# Fitting a minibinder to a helix and strand edge of GABA permease

This site on an Actinomycetes GABA permease posed a mixed chemical problem. Small nonpolar patches lay among charged side chains on its helices, beside a strand edge with backbone groups available for hydrogen bonding. A binder had to cover that surface without burying polar groups that lacked partners. All structures and binding effects described here came from computation rather than experiment.

Target sequence: MTRYLVVAHETVTNPELLKQVRAVREQDREAEFVLLVPATPVRHLLFRRGDERDADVAAHKLADRARTLFAKRGVPLSDVRVGAPDPIEAIDGEVERNPGYAGFIISTLPEEKSRWLRMDLPRAVGAKYGLPVHHVVATQDYTLGDLP

Starting minibinder, 88 residues: SSRSGPGIYPFDRNDPEAQRAPALYNEAMALIRRGEDASALIRRLQRVLRRTKQPDAQFLINFSIRLLRRHRRRQRRAARGEPPDDDD

The predicted pose of the binder on its target:
């Protein structure tokens, strides 16, 4: 049984993410997917605890939407977790608590809009863990209101 | 830097650089969690960086330095009684 850590925030409902998850599942029929939603404040990567409640509430709403969407699309998540506001800390904490991930699927907005991509999060994860990282970029013209 | 697709693995799992860079990253994160001063570790990582040849190891050491510098800036602002900057 192979587990993949899916990391996303506002792009969790983007169809490119589901397409990538399906592609991994087609290549590995034993694949399981755990979704990690870091409680990242939309405006800033280095969230302070003072902003924690609003960012935490938003992350939990996204997590609930993602669980429903992935189940409806035939790729049920084996678990969904909300993590620390800093995405690299959230990933590190998850991997520490639950070792044995086979790889990562990291979803971001395009570079001009993504704080995660501007910090080069996918490369940092790949360099630290030495594991495959599938980086998914949401399209610039796509809005949350247009998602299925 | 790669914008899509799988990440780049270190060349050899037995390569000291492939093992050292993640260990230095963990040391940086532990220092940050403890709230300690980052200046000495930044200088040490800069020295290690100059001798590092593997691109992914170079990247991770630079990434660790950026995290440590950000931590030091946040500590300085807190010591002055200033709120965190939205751009931090």
């Amino acid at each position: 049984m192979t587990r993949y850590l899916v990391v996303a925030h506002e792009t969790v409902t983007n169809p490119e993410l589901l397409k990538q998850v399906r592609a991994v599942r087609e290549q590995d029929r034993e694949a399981e997917f755990v979704l990690l939603v870091p409680a990242t404040p939309v405006r800033h990567l280095l969230f302070r605890r003072g902003d924690e409640r609003d960012a935490d509430v938003a992350a939990h709403k996204l997590a609930d939407r993602a669980r429903t969407l992935f189940a409806k699309r035939g790729v049920p998540l084996s678990d969904v977790r909300v993590g620390a506001p800093d995405p690299i800390e959230a990933i590190d904490g998850e991997v520490e608590r639950n070792p044995g991930y086979a790889g990562f699927i990291i979803s971001t907005l395009p570079e001009e809009k993504s704080r995660w991509l501007r910090m080069d999060l996918p490369r940092a994860v790949g360099a630290k863990y030495g594991l495959p990282v599938h980086h998914v970029v949401a399209t610039q013209d796509y809005t949350l209101g247009d998602l299925p | 830097s790669s914008r899509s697709g799988p990440g780049i693995y270190p060349f050899d799992r037995n390569d000291p650089e492939a093992q050292r860079a993640p260990a230095l990253y963990n040391e940086a994160m532990a220092l940050i969690r403890r709230g300690e001063d980052a200046s000495a570790l930044i200088r040490r990582l800069q020295r290690v960086l100059r001798r590092t040849k593997q691109p992914d190891a170079q990247f991770l050491i630079n990434f660790s330095i950026r995290l440590l510098r950000r931590h030091r800036r946040r500590q300085r602002r807190a010591a002055r009684g200033e709120p965190p900057d939205d751009d931090d």

Initially, the binder's Gly7 paired with the backbone of target Val133, while its first and third helices lay against the target's helices. Each round made several swaps in the binder and was compared with the parent sequence, meaning the best design so far.

## The third helix and the tail

Round 1 combined P55K, R70S and D86Q, and ranked lower than the parent sequence. The binder's Pro55, Arg70 and Asp86 had only grazed target Arg123, Asp86 and Arg115, respectively. The variant could not be placed reliably on the target, and such light contacts did not explain why.

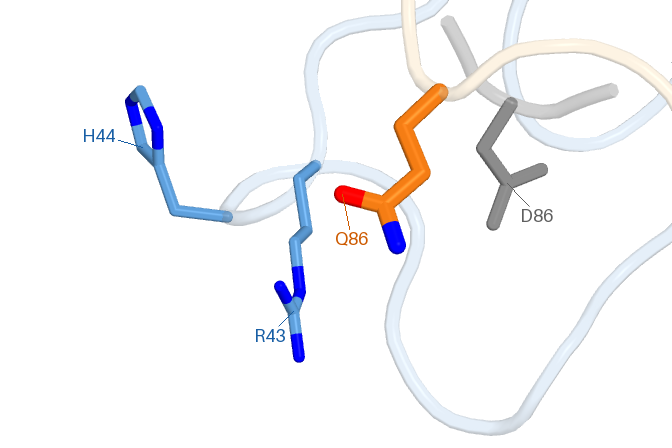
The D86Q swap is shown with target Arg43 and His44, with the old side chain in gray, the new one in orange and target residues in blue. Only one of the repeated predictions is pictured each time, with dashes for its possible hydrogen bonds; the text follows the consensus of the predictions, so the two can differ.

In round 2, F59Y and R70Y were predicted to diminish binding sharply. Binder Phe59 had rested against target Asp120, Arg123 and Ala124. Tyrosine adds a hydroxyl that may have been costly to bury there, although no dependable complex emerged and the loss of binder Arg70 could also have mattered.

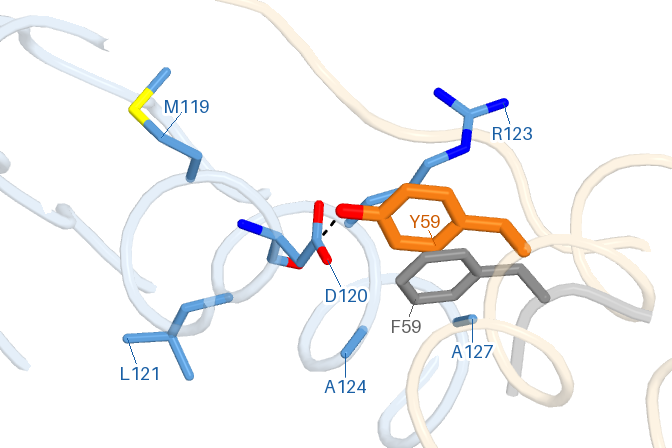
The F59Y swap is shown with target residues including Asp120, Arg123 and Ala124.

G5N, F63Y and R70I made up round 3, which ranked far lower. Binder Phe63 had covered target Met119 and Ala124, whereas the other two positions made only glancing contacts. A hydroxyl plausibly suited that greasy patch poorly, but the variant's placement was too uncertain to confirm this.

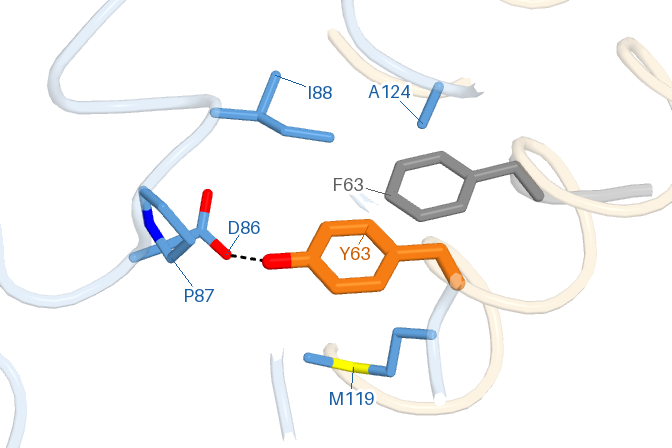
The F63Y swap appears with target residues including Ile88, Met119 and Ala124.

Round 4 paired F59Y with D85N and was predicted to weaken binding greatly. Again there was no trustworthy pose. Because Asp85 in the binder's tail had no lasting target contact, suspicion fell mainly on the tyrosine shared with round 2.

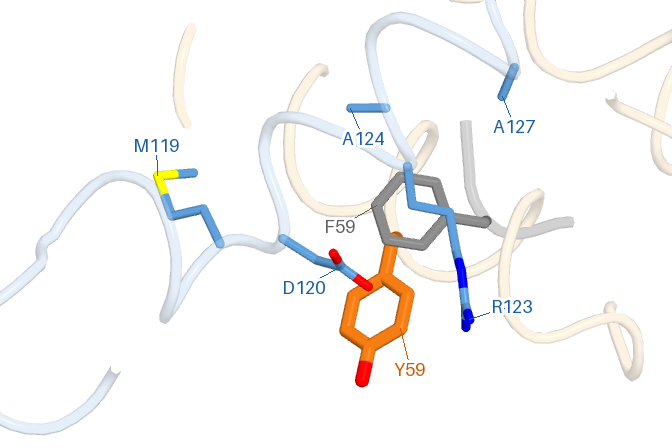
The F59Y swap is drawn with target Met119, Asp120, Arg123, Ala124 and Ala127.

With R66V and R74N, round 5 ranked lower. Binder Arg66 had brushed target Met119, and binder Arg74 had no regular partner. Valine and asparagine both favor helices less than arginine does, so the third helix may have suffered, though no reliable complex was available to inspect.

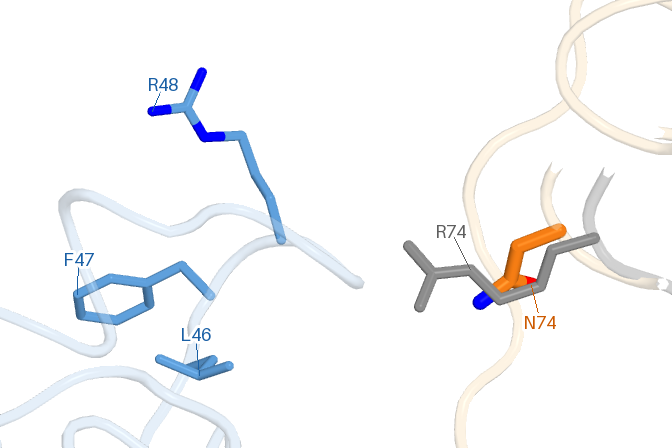
The R74N swap is shown with target Leu46, Phe47 and Arg48.

Round 6 introduced G5A, L60E and F63H, and the design ranked far lower. Binder Leu60 had lain against target Ala127 and Lys128, next to the patch under binder Phe63. Putting a charge and a polar ring into this nonpolar cluster probably disrupted it, and no convincing pose was found. The starting design remained the parent sequence.

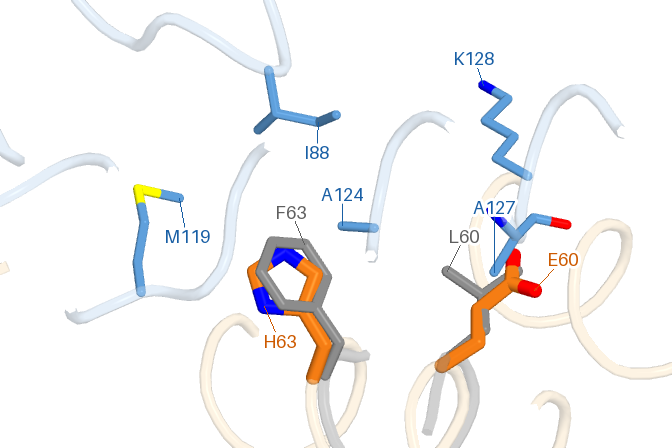
F63H and L60E, with the variant laid onto the earlier design's pose, are shown with target Ile88, Met119, Ala124, Ala127 and Lys128.

## The first helix and the strand edge

Round 7 brought S2R, N26D and M29R, which together were predicted to strengthen binding. Binder Asn26 had hydrogen-bonded to target Lys128, and the similarly sized but negative Asp26 formed a salt bridge instead. Binder Met29 had skimmed target Glu89, while Arg29 lightly reached the target's acidic Asp86, Glu89 and Asp92. Binder Arg2 found no consistent partner. Better charge matching was a likely explanation, although the pose also shifted. All three swaps were carried forward.

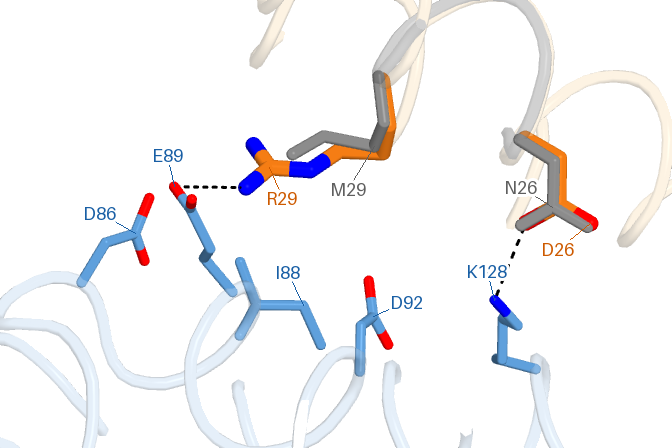
M29R and N26D are shown with target Asp86, Ile88, Glu89, Asp92 and Lys128.

P10R and A18L followed in round 8 and were predicted to boost binding substantially. Binder Leu18 settled onto target Ala127, where the shorter alanine had made no sustained contact. Binder Arg10 merely grazed target Pro132, much as the proline had grazed target Gly130 and Leu131.

Their neighbors changed too. Binder Tyr9 gained a backbone hydrogen bond with target Val133 and contact with target His135, and binder Phe11 came to rest on target Gly126. Removing proline's backbone constraint may have let the strand realign, but neither swap was tested alone. Both entered the parent sequence.

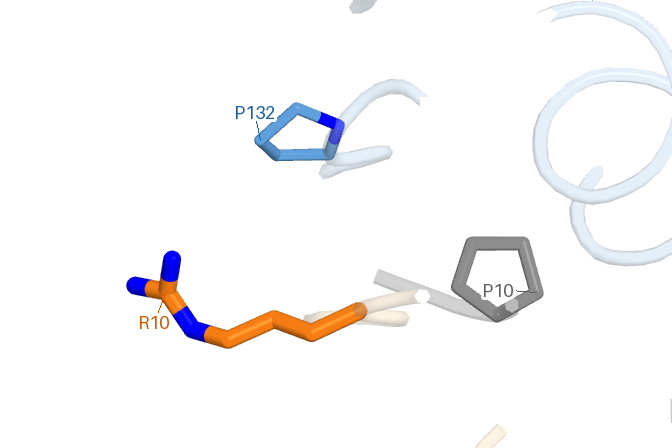
P10R is shown with target Pro132, with the old binder laid onto the new pose.

## The loop and helices around the target's alanines

Round 9 tried F11W and L60I, and ranked far below the new parent sequence. Binder Phe11 had covered target Gly126, Ala127 and Gly130, while binder Leu60 met target Ala127 and Lys128. Either a larger ring or a side chain branching nearer the backbone could have spoiled that close fit. Without a credible pose, the cause stayed open.

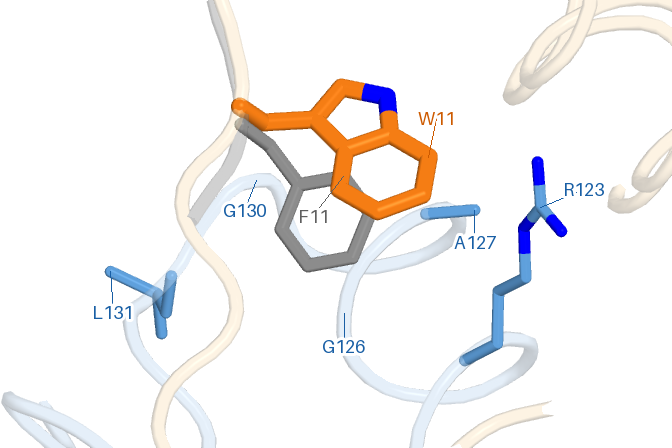
The F11W swap appears with target Arg123, Gly126, Ala127, Gly130 and Leu131.

In round 10, R13L, F63Y and D86E were predicted to weaken binding severely. Binder Arg13 had hydrogen-bonded to the backbone of target Gly130, which a leucine side chain cannot do. Binder Phe63 had sat against target Ile88, Met119 and Ala124, so tyrosine again brought a hydroxyl to a nonpolar site. Either change could have contributed, and the variant's position was left unresolved.

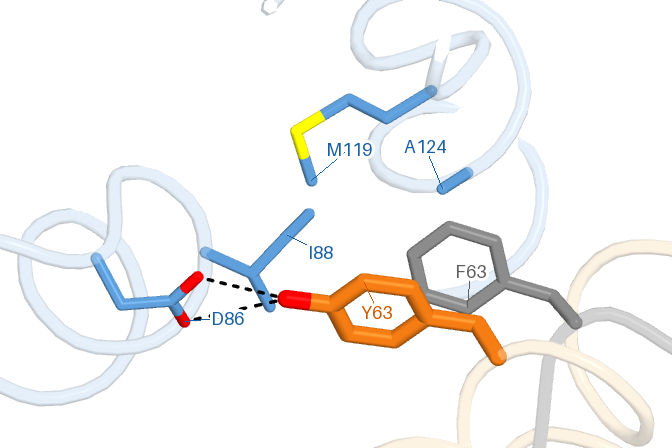
The F63Y swap is drawn with target Asp86, Ile88, Met119 and Ala124.

The round 11 design, carrying P22A and L45F, ranked higher. Binder Ala22 touched target Lys128 more lightly than the proline had, and position 45, in the binder's second helix, had no persistent target contact before or after. Elsewhere, binder Arg29 and Arg66 gained salt bridges to target Asp92 and Asp120, respectively, while binder Tyr25 lost its contact with target Ile88. The benefit may therefore have been indirect, through an adjustment of the binder's helices. Both swaps were kept.

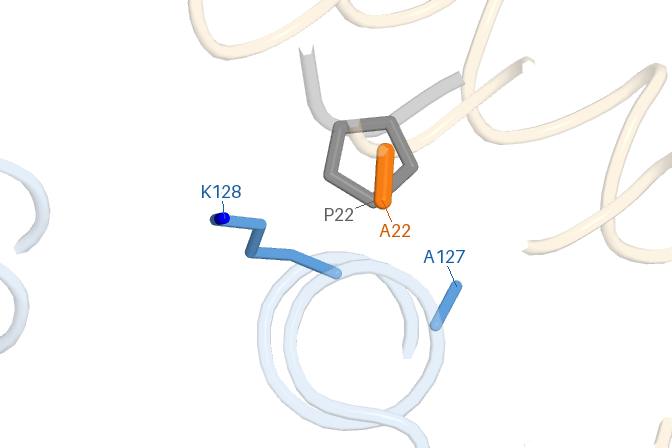
The P22A swap is shown with target Ala127 and Lys128.

## The helical faces and their rim

Round 12 tested Y25K and D86H, which were predicted to diminish binding. Binder Tyr25 had hydrogen-bonded to target Asp92 and leaned on both that residue and target Lys128. Lysine formed a salt bridge to the same aspartate, and binder Arg29 gained bridges to target Glu89 and Glu96. However, Arg29 left target Ile88, binder Arg66 lost its bridge to target Asp120, and the tail lost a faint contact with target Arg115. The added charge pairs apparently did not repay these losses and that of the ring.

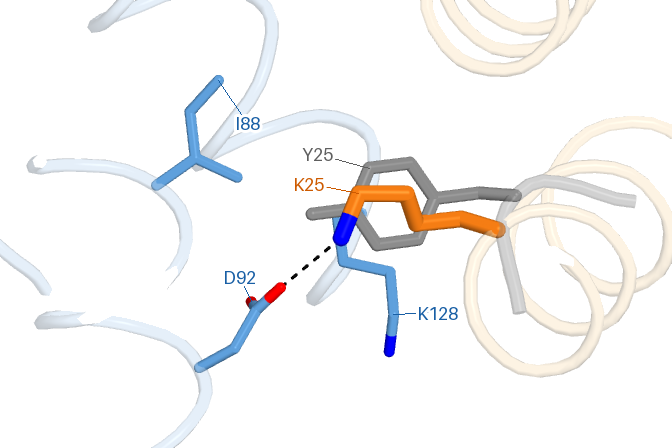
The Y25K swap appears with target Ile88, Asp92 and Lys128.

R2P and L18M left the ranking essentially unchanged in round 13. Binder Met18 covered target Ala127 as leucine had, suggesting that either flexible nonpolar chain could serve. Binder Pro2 gave up only a marginal contact with target Arg123. The parent sequence was retained.

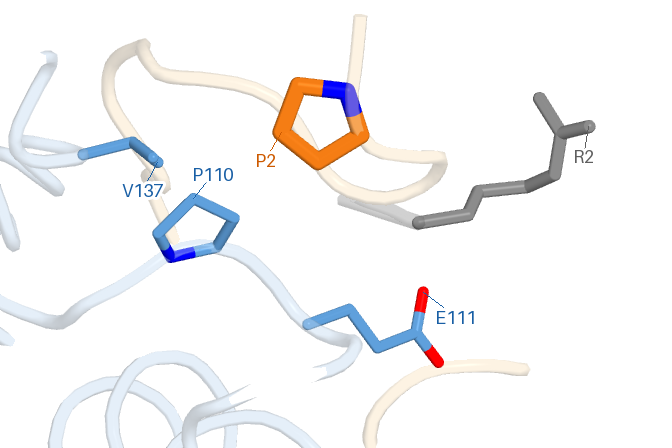
R2P is shown with target Pro110, Glu111 and Val137, with the old binder laid onto the new pose.

Round 14, with P55D and L60M, ranked lower. Binder Asp55 only skimmed target Arg123, as proline had, so the opposite charges yielded no salt bridge. Binder Met60 kept leucine's contacts with target Ala127 and Lys128, while binder Arg29 slipped off target Ile88. These small differences did not clearly account for the result.

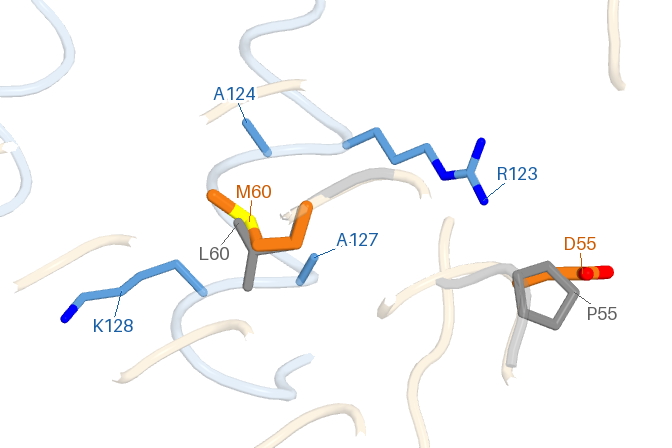
L60M and P55D are drawn with target Arg123, Ala124, Ala127 and Lys128.

In round 15, S4N and L18I were predicted to weaken binding. Binder Ile18 scarcely reached target Ala127, and binder Asn4 lost serine's light contact with target Leu117. Since leucine and methionine had both covered that alanine, position 18 seemed to need its bulk farther from the backbone than isoleucine carries it.

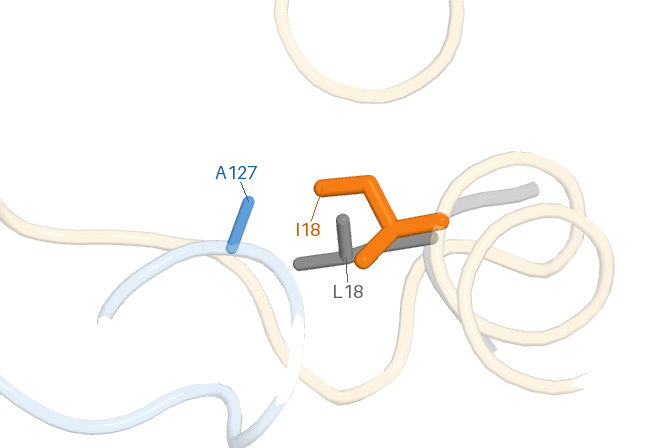
The L18I swap is shown with target Ala127.

S1T and L67F ranked lower in round 16. Binder Phe67 brushed target Ile88 and Met119, where leucine had brushed only the former, and binder Thr1 lost a slight contact with target Arg123. Binder Arg29 also parted from target Ile88, and binder Arg66 lost its bridge to target Asp120. The larger ring may have displaced its neighbors without fitting snugly itself.

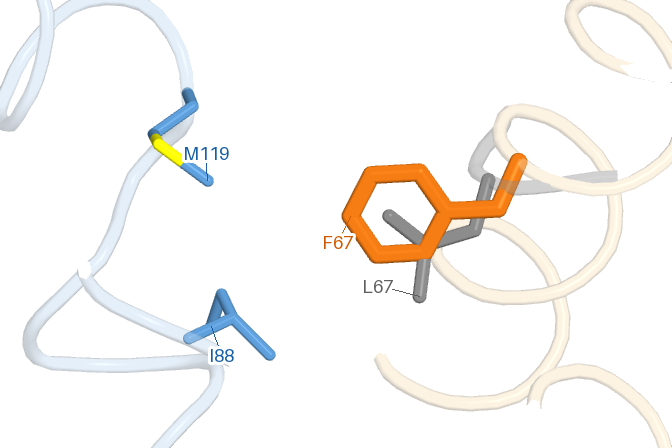
The L67F swap appears with target Ile88 and Met119.

Round 17 combined F11W with D26F and was predicted to diminish binding. Binder Trp11 extended phenylalanine's footprint to target Arg123 and Leu131 and hydrogen-bonded to the backbone of target Gly126 and Leu131. Binder Arg13, Tyr25 and Arg33 gained polar contacts too. Yet binder Phe26 simply lay against target Lys128 and Tyr129, giving up the salt bridge to that lysine, and binder Leu18 came away from target Ala127. Those losses may have outweighed the gains, a reminder that a broader interface need not rank higher.

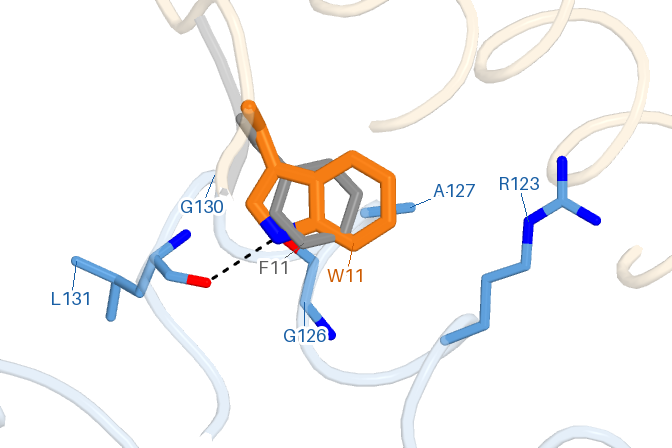
The F11W swap is drawn with target Arg123, Gly126, Ala127, Gly130 and Leu131.

## The interface as a whole

The best design was the one from round 11, which carried S2R, P10R, A18L, P22A, N26D, M29R and L45F. It ranked far higher than the start, and its interface was predicted with confidence.

Final sequence: SRRSGPGIYRFDRNDPELQRAAALYDEARALIRRGEDASALIRRFQRVLRRTKQPDAQFLINFSIRLLRRHRRRQRRAARGEPPDDDD

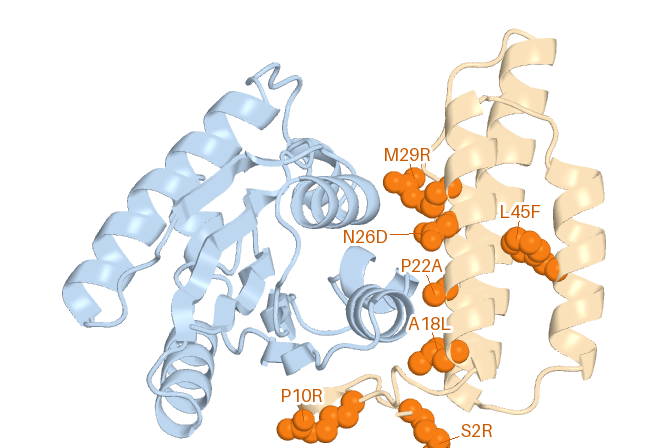
The whole final complex is shown with the target in pale blue, the binder in pale orange and side chains that differ from the start as orange spheres.

The predictions favored a nonpolar center, with binder Phe59, Leu60 and Phe63 around target Ala124 and Ala127, binder Phe11 over the nearby glycines, and leucine or methionine at binder position 18. Alongside it, binder Gly7 and Tyr9 paired with the backbone of target His135 and Val133, an arrangement found in a design without proline at position 10.

Around that center, they favored matched polar groups. Binder Asp26 and Asp56 met target Lys128 and Arg123, while binder Arg29, Arg66 and Arg70 met target Asp92, Asp120 and Asp86, respectively. Binder Tyr25 supplied both a ring and a hydrogen bond to target Asp92.

Because swaps always came in groups, the cautions remained inferences. On the binder, the predictions argued most strongly against polar rings at positions 59 and 63. They also disfavored replacing Leu60, enlarging Phe11 or Leu67, placing isoleucine at position 18, and trading away Tyr25 or Asp26, even when new contacts appeared in return.